The binder covers a mostly β-strand surface of the PH domain of rat insulin receptor substrate 1, together with the loops beside it. Lysines and arginines are plentiful there, mixed with aromatic, small nonpolar and acidic residues. The binder is a nanobody (VHH) of 126 residues, numbered sequentially rather than by an antibody scheme. All structures and binding effects here come from computation, not measurement.

Target sequence: DVRKVGYLRKPKSMHKRFFVLRAASEAGGPARLEYYENEKKWRHKSSAPKRSIPLESCFNINKRADSKNKHLVALYTRDEHFAIAADSEAEQDSWYQALLQLHN

Starting nanobody: QVQLVESGGGLVQAGGSLRLSCAVSGRSISEFDMGWFRQAPGKEREFVAGISSDGSLKYVADSAKGRFTISRDNAKNSVYLQMDSLKPEDTALYYCAAAPALPGIYSRDEEDFAYWGQGTQVTVSS

Folding the sequences together gives this model.
């Protein structure tokens, strides 16, 4: 059910975290964006993600930028506005398109 | 240099109230989204309540909804957590935290908070 993985930054702290985008499946549940401290943690079978954001809870997903973060993707839910920062426009667009494919 | 100092913790009986304060120095709290987190012994730190830099958005975790109220006072450069109807499960070390404001983005993720206080202990007896 894994559709995309890679390192992205948390935009306010600038910490790199390993993100995993998962498609919906009977065994795994709804489509969701997860992150781990690093890839090693993700590969350990017993590790749980630090966060898991169900895409169905998002009412909007869009690309953003500000003076500090040029390549953001924001996921908007009722409880929070979650954001990821990519290092390039190409990476930003790749994640954005993957999220839209699973969100729609 | 930004420093956050919590106060107002203590021992209180179930059903009681406490008001936590977080004094911020170094920079104006108008630059930050502010939050309260807590950590009980043996548990992971969890979000309690947050308030956006302009005060327009407030969030309270489900476990505290209806009982806790967050507020900010920019003139005193301080943030407050009013805690009412306290329960023994509210016993924890309470931290104030600050995240640089990002217009239109507010997150409950502790990874977004750059500055943290040392915490103030709240103990609720049954």
């Amino acid at each position: 059910d894994v559709r995309k993985v890679g390192y992205l930054r948390k935009p306010k702290s600038m910490h790199k975290r390993f993100f995993v985008l998962r498609a919906a499946s009977e065994a795994g549940g709804p489509a969701r964006l997860e992150y781990y401290e690093n890839e090693k943690k993700w590969r350990h079978k017993s590790s749980a993600p630090k966060r898991s954001i169900p895409l169905e809870s998002c009412f909007n997903i869009n690309k953003r930028a500000d003076s500090k973060n040029k390549h953001l993707v924001a996921l908007y839910t009722r409880d929070e506005h979650f954001a990821i920062a990519a290092d390039s426009e190409a990476e930003q667009d790749s994640w954005y398109q993957a999220l839209l494919q699973l969100h729609n | 240099q930004v420093q956050l100092v919590e106060s107002g913790g203590g021992l209180v009986q179930a059903g009681g109230s406490l008001r936590l304060s977080c004094a911020v120095s170094g920079r104006s709290i108008s630059e930050f989204d502010m939050g309260w987190f807590r950590q009980a012994p043996g548990k992971e730190r969890e979000f309690v309540a947050g308030i956006s830099s302009d005060g327009s958005l407030k969030y309270v975790a489900d476990s505290a909804k209806g009982r806790f109220t967050i507020s900010r006072d920019n003139a005193k450069n301080s943030v407050y957590l009013q805690m009412d109807s306290l329960k023994p499960e509210d016993t924890a070390l309470y931290y104030c935290a600050a995240a640089p404001a990002l217009p239109g983005i507010y997150s409950r993720d502790e990874e977004d908070f750059a500055y943290w206080g040392q915490g103030t202990q709240v103990t609720v007896s049954s």

In the starting model, CDR3 makes most of the contacts. Its residues 102 to 108 run across target P11, K12, R64, E80, H81 and A83, while its acidic D109, E111 and D112 meet a basic patch of target K10, R17, K50 and R51. Each candidate is built on and compared with the reference, the best design so far.

## Candidate 1: Y106L

After Y106L in CDR3, the interface is predicted to be more stable. Leucine keeps the tyrosine's main-chain pairing with target H81 and adds a backbone hydrogen bond to that residue. Binder L102 gains packing on target L72, although I105 leaves target A83 and R108 loses its backbone bond to target E80. The smaller side chain may let the loop settle better against the strand. This candidate becomes the reference.

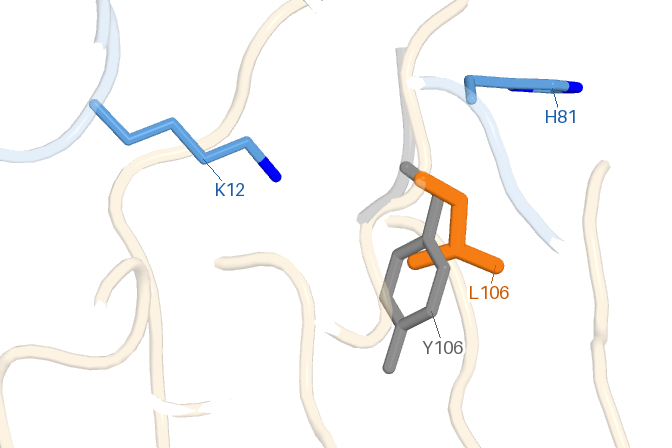
Y106L, with the old side chain in gray, the new one in orange, and target K12 and H81 in blue. Each close-up shows one of several predicted models, with close polar atoms joined by dashes; the discussion ignores those that don't recur across predictions.

## Candidate 2: R108Y

For the CDR3 variant R108Y, computed affinity falls relative to the reference. Tyrosine lies against target E80 as arginine does and adds a backbone hydrogen bond to it, while binder L106 loses its extra bond to target H81. Removing a positive charge beside an acidic residue may be the cost. R108 stays.

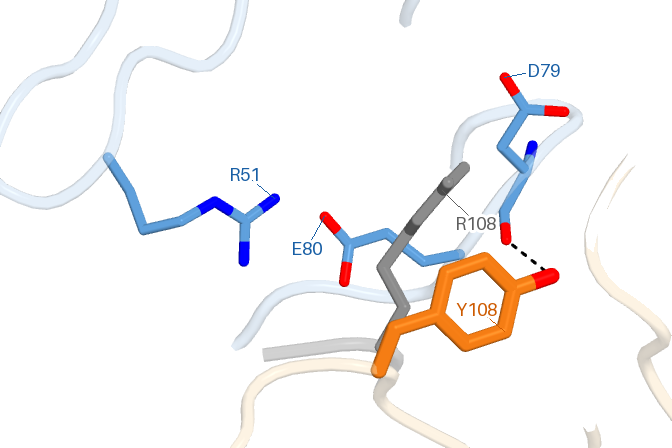
R108Y beside target R51, D79 and E80.

## Candidate 3: P100I and L106F

With P100I and L106F in CDR3, the variant is expected to bind far less avidly than the reference. Beforehand, P100 only grazes target K12 and L106 pairs with the backbone of target H81. The variant cannot be placed reliably, so there are no new contacts to read. Losing proline's rigidity or adding a ring could each disturb the loop, and neither substitution is kept.

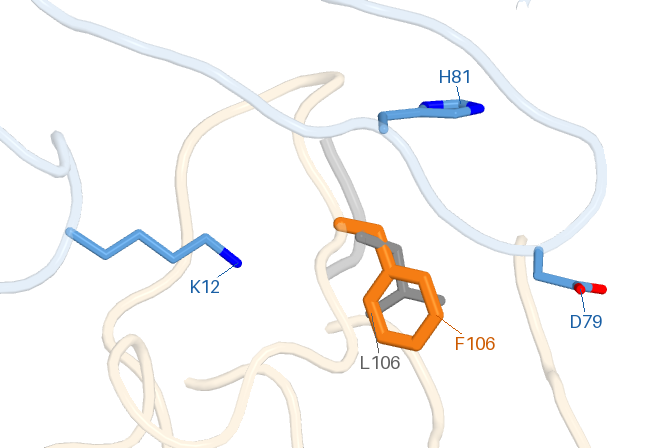
L106F with target K12, D79 and H81.

## Candidate 4: L102D

With L102D applied in CDR3, predicted binding is reduced. Leucine rests on target P11 and L72, both nonpolar. Aspartate instead touches target K12 and sits near the like charge of target D66, and binder I105 loses packing on target Y76 and H81. Repulsion and lost hydrophobic contact probably outweigh gains elsewhere, such as a backbone bond from binder P100 to target K12. The reference stands.

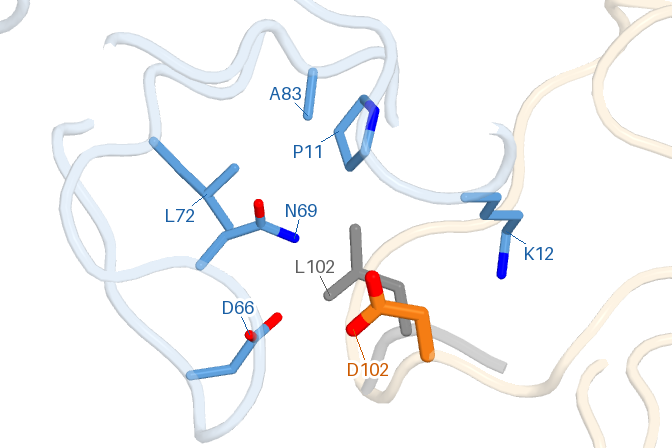
L102D among target P11, K12, D66 and L72.

## Candidate 5: L102S

The check on L102S flags predicted affinity as sharply down. No dependable bound arrangement emerges. Serine is small and polar, so it plausibly cannot replace leucine against target P11 and L72. Because it is also uncharged, the result suggests that avoiding repulsion is not enough at this position. L102 stays.

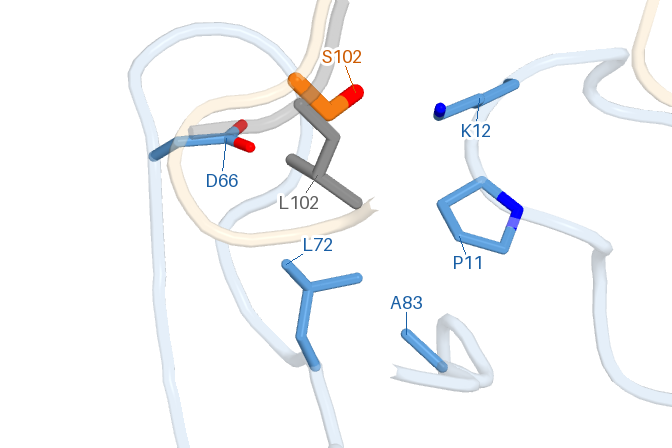
L102S with target P11, K12, L72 and A83.

## Candidate 6: L102W and S107T

After L102W and S107T in CDR3, the modelled interface is far less stable. In the reference, L102 contacts target P11 and L72, and S107 brushes target K12, E80 and H81. The variant's position on the target is uncertain. Tryptophan may be too bulky, or threonine's branch may crowd the loop, but the effects cannot be separated. Both are dropped.

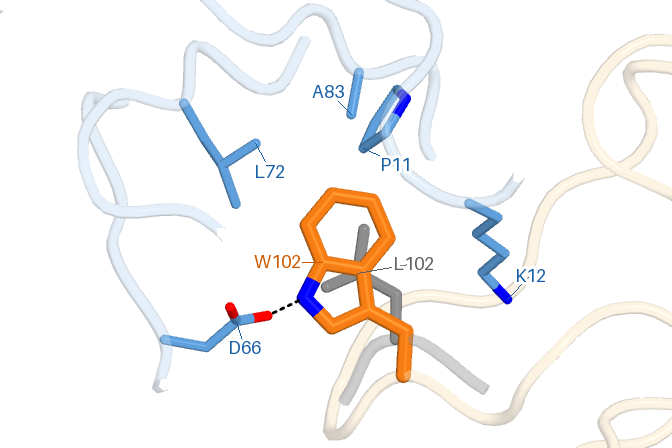
L102W near target P11, K12, D66 and L72.

## Candidate 7: L106N and D109Q

For the variant with L106N and D109Q in CDR3, predicted affinity falls. D109 forms salt bridges with target K10 and R51 and a hydrogen bond with target Y35, whereas neutral glutamine keeps only the packing on R51. N106 hydrogen-bonds to the backbone of target H81, but the main-chain pairing is gone, and binder Y59 loses its contacts with target D79, E80 and H81. Either substitution could be responsible, and neither carries forward.

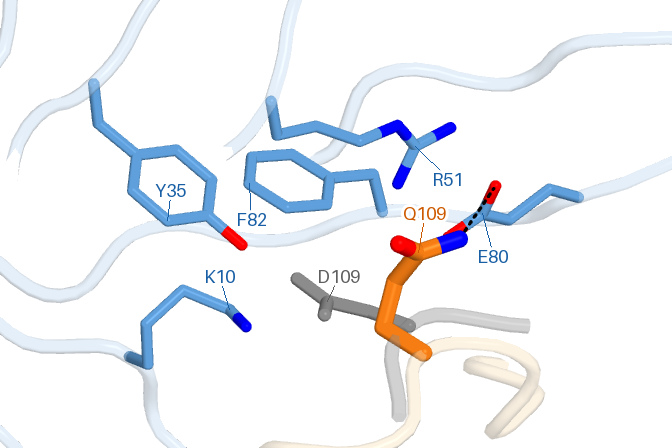
D109Q with target K10, Y35, R51, E80 and F82.

## Candidate 8: L57K

The CDR2 variant L57K is expected to bind much less avidly than the reference. Leucine lies against target H81, and with lysine there is no trustworthy model of the complex. A flexible, charged side chain may be a poor cover for the histidine ring, particularly on a target already rich in positive charge. L57 stays.

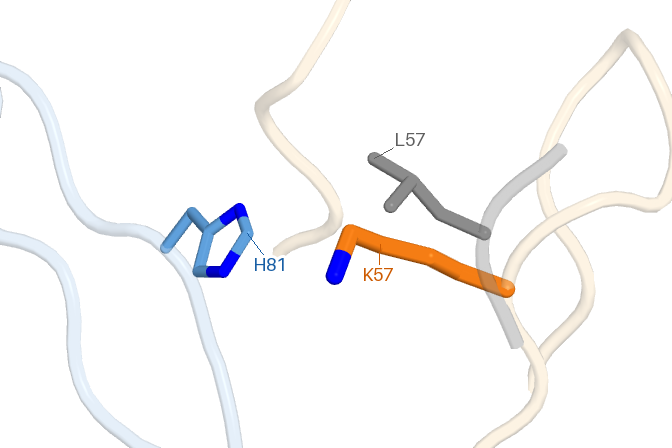
L57K beside target H81.

## Candidate 9: R108K

With R108K applied in CDR3, computed binding is enhanced. Lysine keeps the positive charge and the packing on target E80 and adds a backbone hydrogen bond to it, despite lying near target R51. Binder framework residue K65 gains a salt bridge with target D79, and I105 trades target Y76 for A83. R108Y makes the same backbone bond, and both variants lose L106's extra bond to target H81, so the difference may lie in the retained charge and the shifts elsewhere. This becomes the reference.

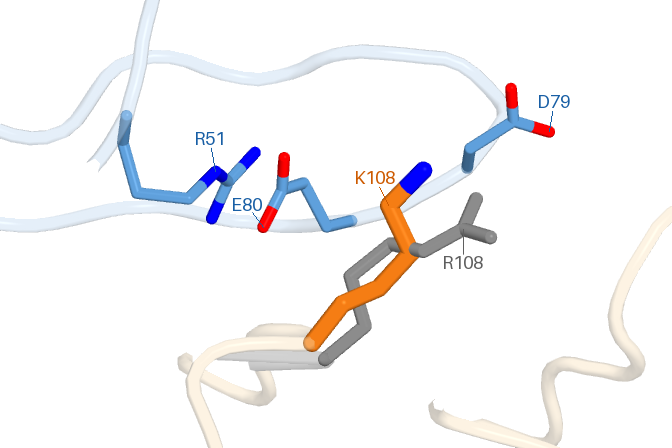
R108K with target R51, D79 and E80.

## Candidate 10: P103Q and K108I

For P103Q with K108I, both in CDR3, the predicted affinity flag points down. Glutamine preserves proline's backbone hydrogen bond to target R64. Isoleucine still touches target E80 but lacks lysine's charge and backbone bond, and binder I105 moves from target A83 back to Y76. This fits a preference for a positive residue at 108, although P103Q may contribute. The reference is unchanged.

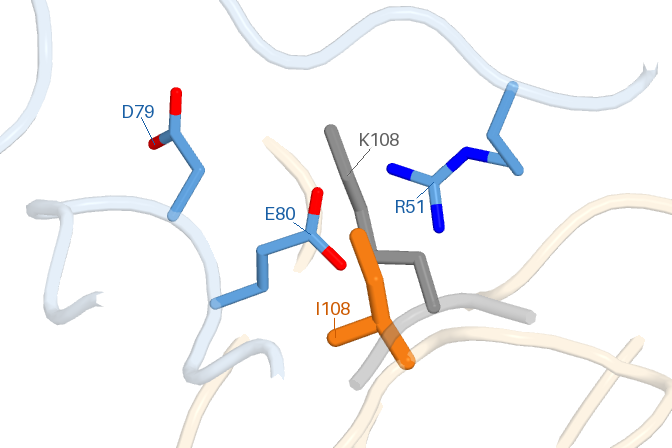
K108I near target R51, D79 and E80.

## Candidate 11: D109E

After D109E in CDR3, the interface is predicted to be much less stable. Glutamate retains the salt bridges to target K10 and R51 and the hydrogen bond to Y35, and adds packing on target Y35 and F82. However, its charge approaches target E80, binder L106 loses its main-chain pairing with target H81, and I105 leaves target R64. The extra methylene seems to push the loop out of position. D109 stays.

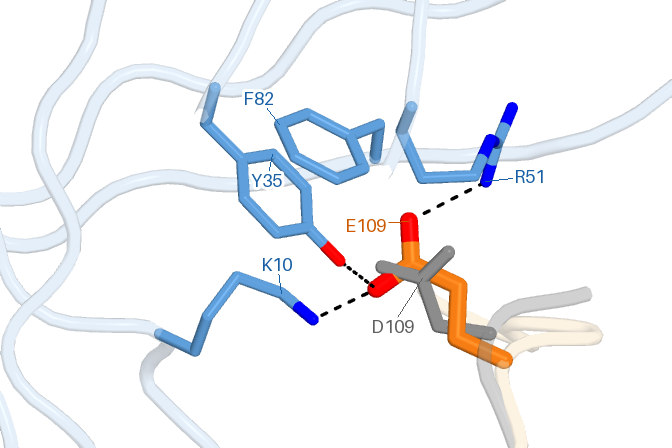
D109E among target K10, Y35, R51 and F82.

## Candidate 12: L57T

For L57T in CDR2, modelled affinity drops below that of the reference. Threonine makes no lasting contact with the target, apparently being too short to reach H81 there as leucine does. The salt bridge from binder K65 to target D79 also disappears. Leucine is retained.

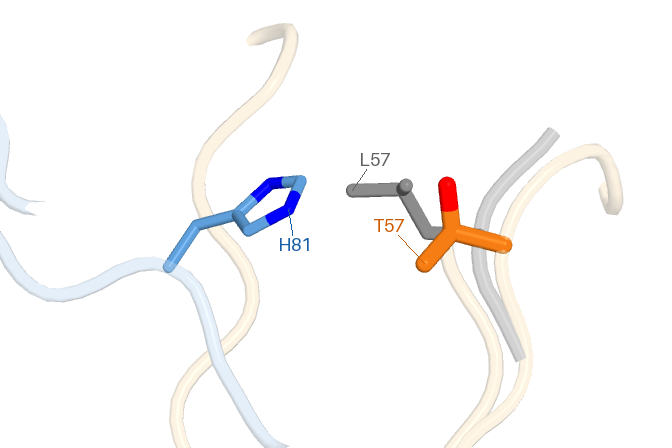
L57T next to target H81.

## Candidate 13: E31D and L102D

The variant with E31D in CDR1 and L102D in CDR3 is predicted to bind far less avidly. Residue 31 has no persistent target contact in either form. D102 keeps contact with target K12, but again gives up P11 and L72 and approaches D66, while binder I105 loses packing on target R64 and H81. L102D is unfavorable alone, which makes it the likelier cause, though E31D is not isolated. Both are discarded.

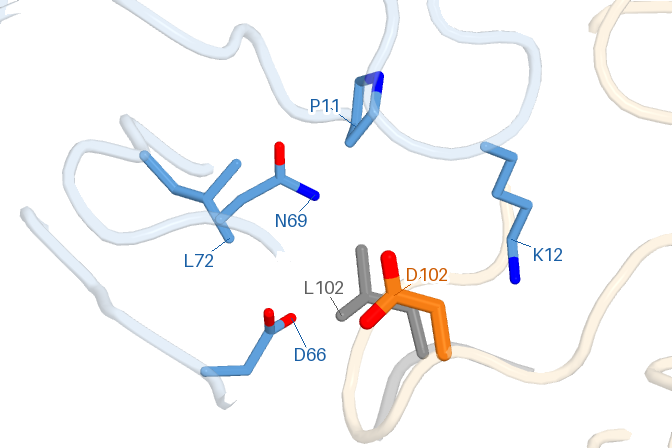
L102D with target P11, K12, D66, N69 and L72.

## Candidate 14: S28T and L102I

With S28T in CDR1 and L102I in CDR3, binding is expected to strengthen. Neither serine nor threonine at 28 engages the target steadily. Isoleucine holds on to target P11 and K12 but not L72, and binder I105 gains packing on target K12. A differently branched nonpolar side chain may suit this target loop, but the contacts do not clearly explain the gain, and neither substitution is tested alone. Both enter the reference.

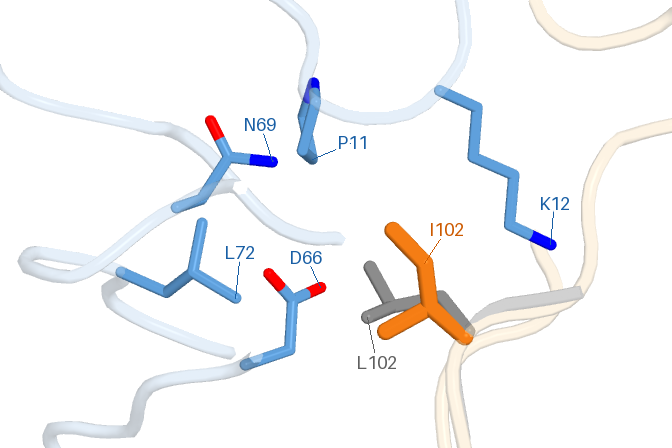
L102I among target P11, K12, D66 and L72.

## Candidate 15: Y59P and I105F

Y59P in CDR2 with I105F in CDR3 registers a steep fall in computed affinity. In the reference, Y59 lies on target D79 and E80 and hydrogen-bonds to H81, while I105 nestles among target K12, R64, H81 and A83. The variant has no reliable placement. Proline removes the ring and hydroxyl and may distort the backbone, and phenylalanine may overfill isoleucine's space. Neither is adopted.

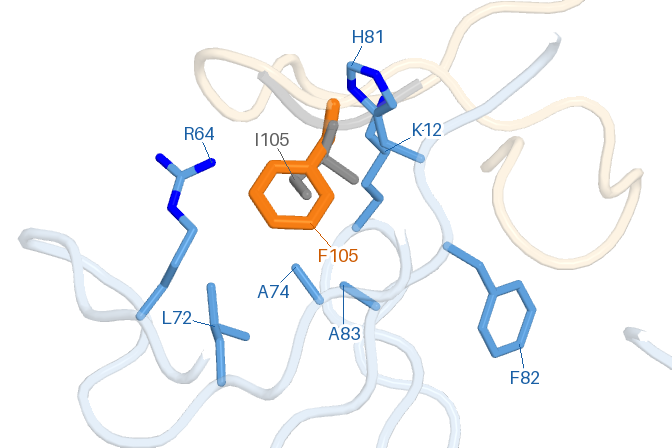
I105F with target K12, R64, H81, F82 and A83.

## Candidate 16: I102D and K108R

After I102D and K108R in CDR3, the predicted interface is far less stable. Aspartate loses isoleucine's packing on target P11 and K12 and again sits near D66. Arginine keeps lysine's contacts with target E80 and also presses against R51. Binder I105 loses target H81, and E111 loses its salt bridge to target K50. Earlier single substitutions disfavor both incoming residues, so both plausibly contribute. The reference stands.

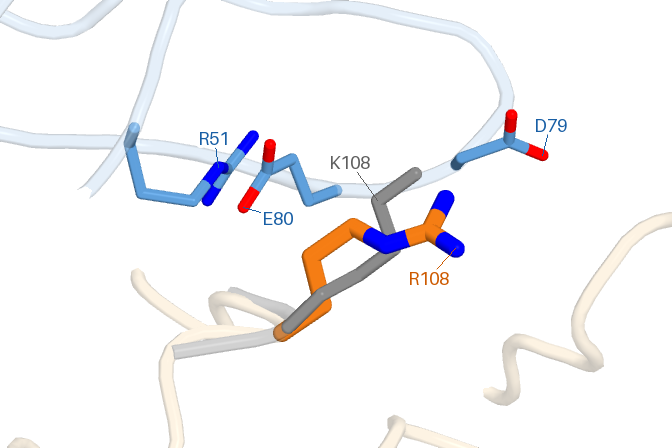
K108R beside target R51, D79 and E80.

## Candidate 17: E111W

For E111W in CDR3, predicted affinity falls sharply. Glutamate forms salt bridges with target K10, R17 and K50. Tryptophan instead spreads over target R17, Y35, Y36, E37 and K50 and makes a backbone hydrogen bond to S13, while binder E110 picks up a salt bridge to target K50. Broad packing apparently cannot replace a well-placed negative charge in this basic patch. E111 stays.

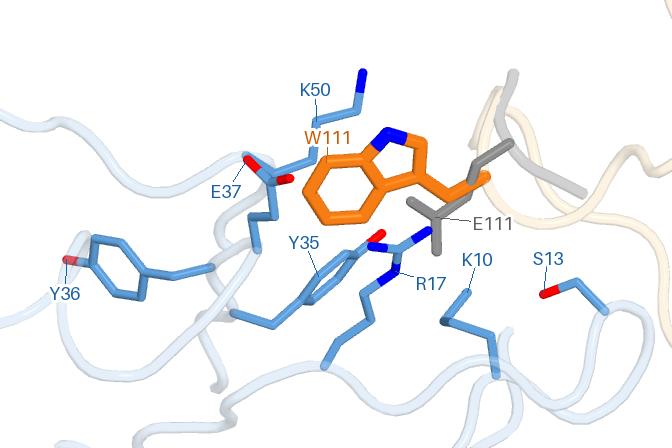
E111W among target K10, R17, Y35 and K50.

## The resulting design

Candidate 14 is the best overall, carrying S28T, L102I, Y106L and R108K. It is predicted to bind far better than the starting nanobody, and its interface is modelled with confidence.

Final sequence: QVQLVESGGGLVQAGGSLRLSCAVSGRTISEFDMGWFRQAPGKEREFVAGISSDGSLKYVADSAKGRFTISRDNAKNSVYLQMDSLKPEDTALYYCAAAPAIPGILSKDEEDFAYWGQGTQVTVSS

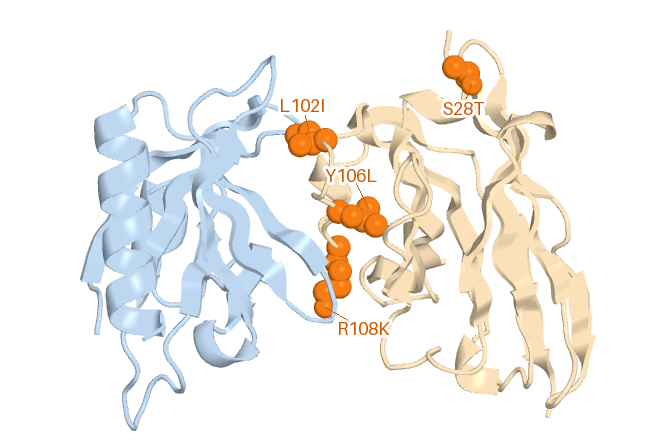
The whole final complex, with the target in pale blue, the binder in pale orange, and side chains that differ from the start as orange spheres.

## What the predictions favor

The predictions favor a CDR3 that combines acidic side chains with a closely fitted backbone. Binder D109, E111 and D112 meet target K10, R17, K50 and R51, and D33 in CDR1 pairs with target K12. Length appears to matter as well as charge: aspartate is strongly preferred to glutamate at 109, and glutamate to tryptophan at 111. Binder residues 103 to 106 and 108 supply backbone hydrogen bonds, including the pairing of 106 with target H81.

Around these, the favored binder has medium-sized aliphatic side chains: isoleucine or leucine at 102, isoleucine at 105, and leucine at 57 and 106. Lysine is the best residue tried at 108, next to target E80, and binder Y59 covers target D79 to H81.

The predictions argue against aspartate or serine at 102, lysine or threonine at 57, and tyrosine at 108. Tryptophan at 102, phenylalanine at 105 or 106, and proline at 59 also look risky, though each is seen only alongside another substitution.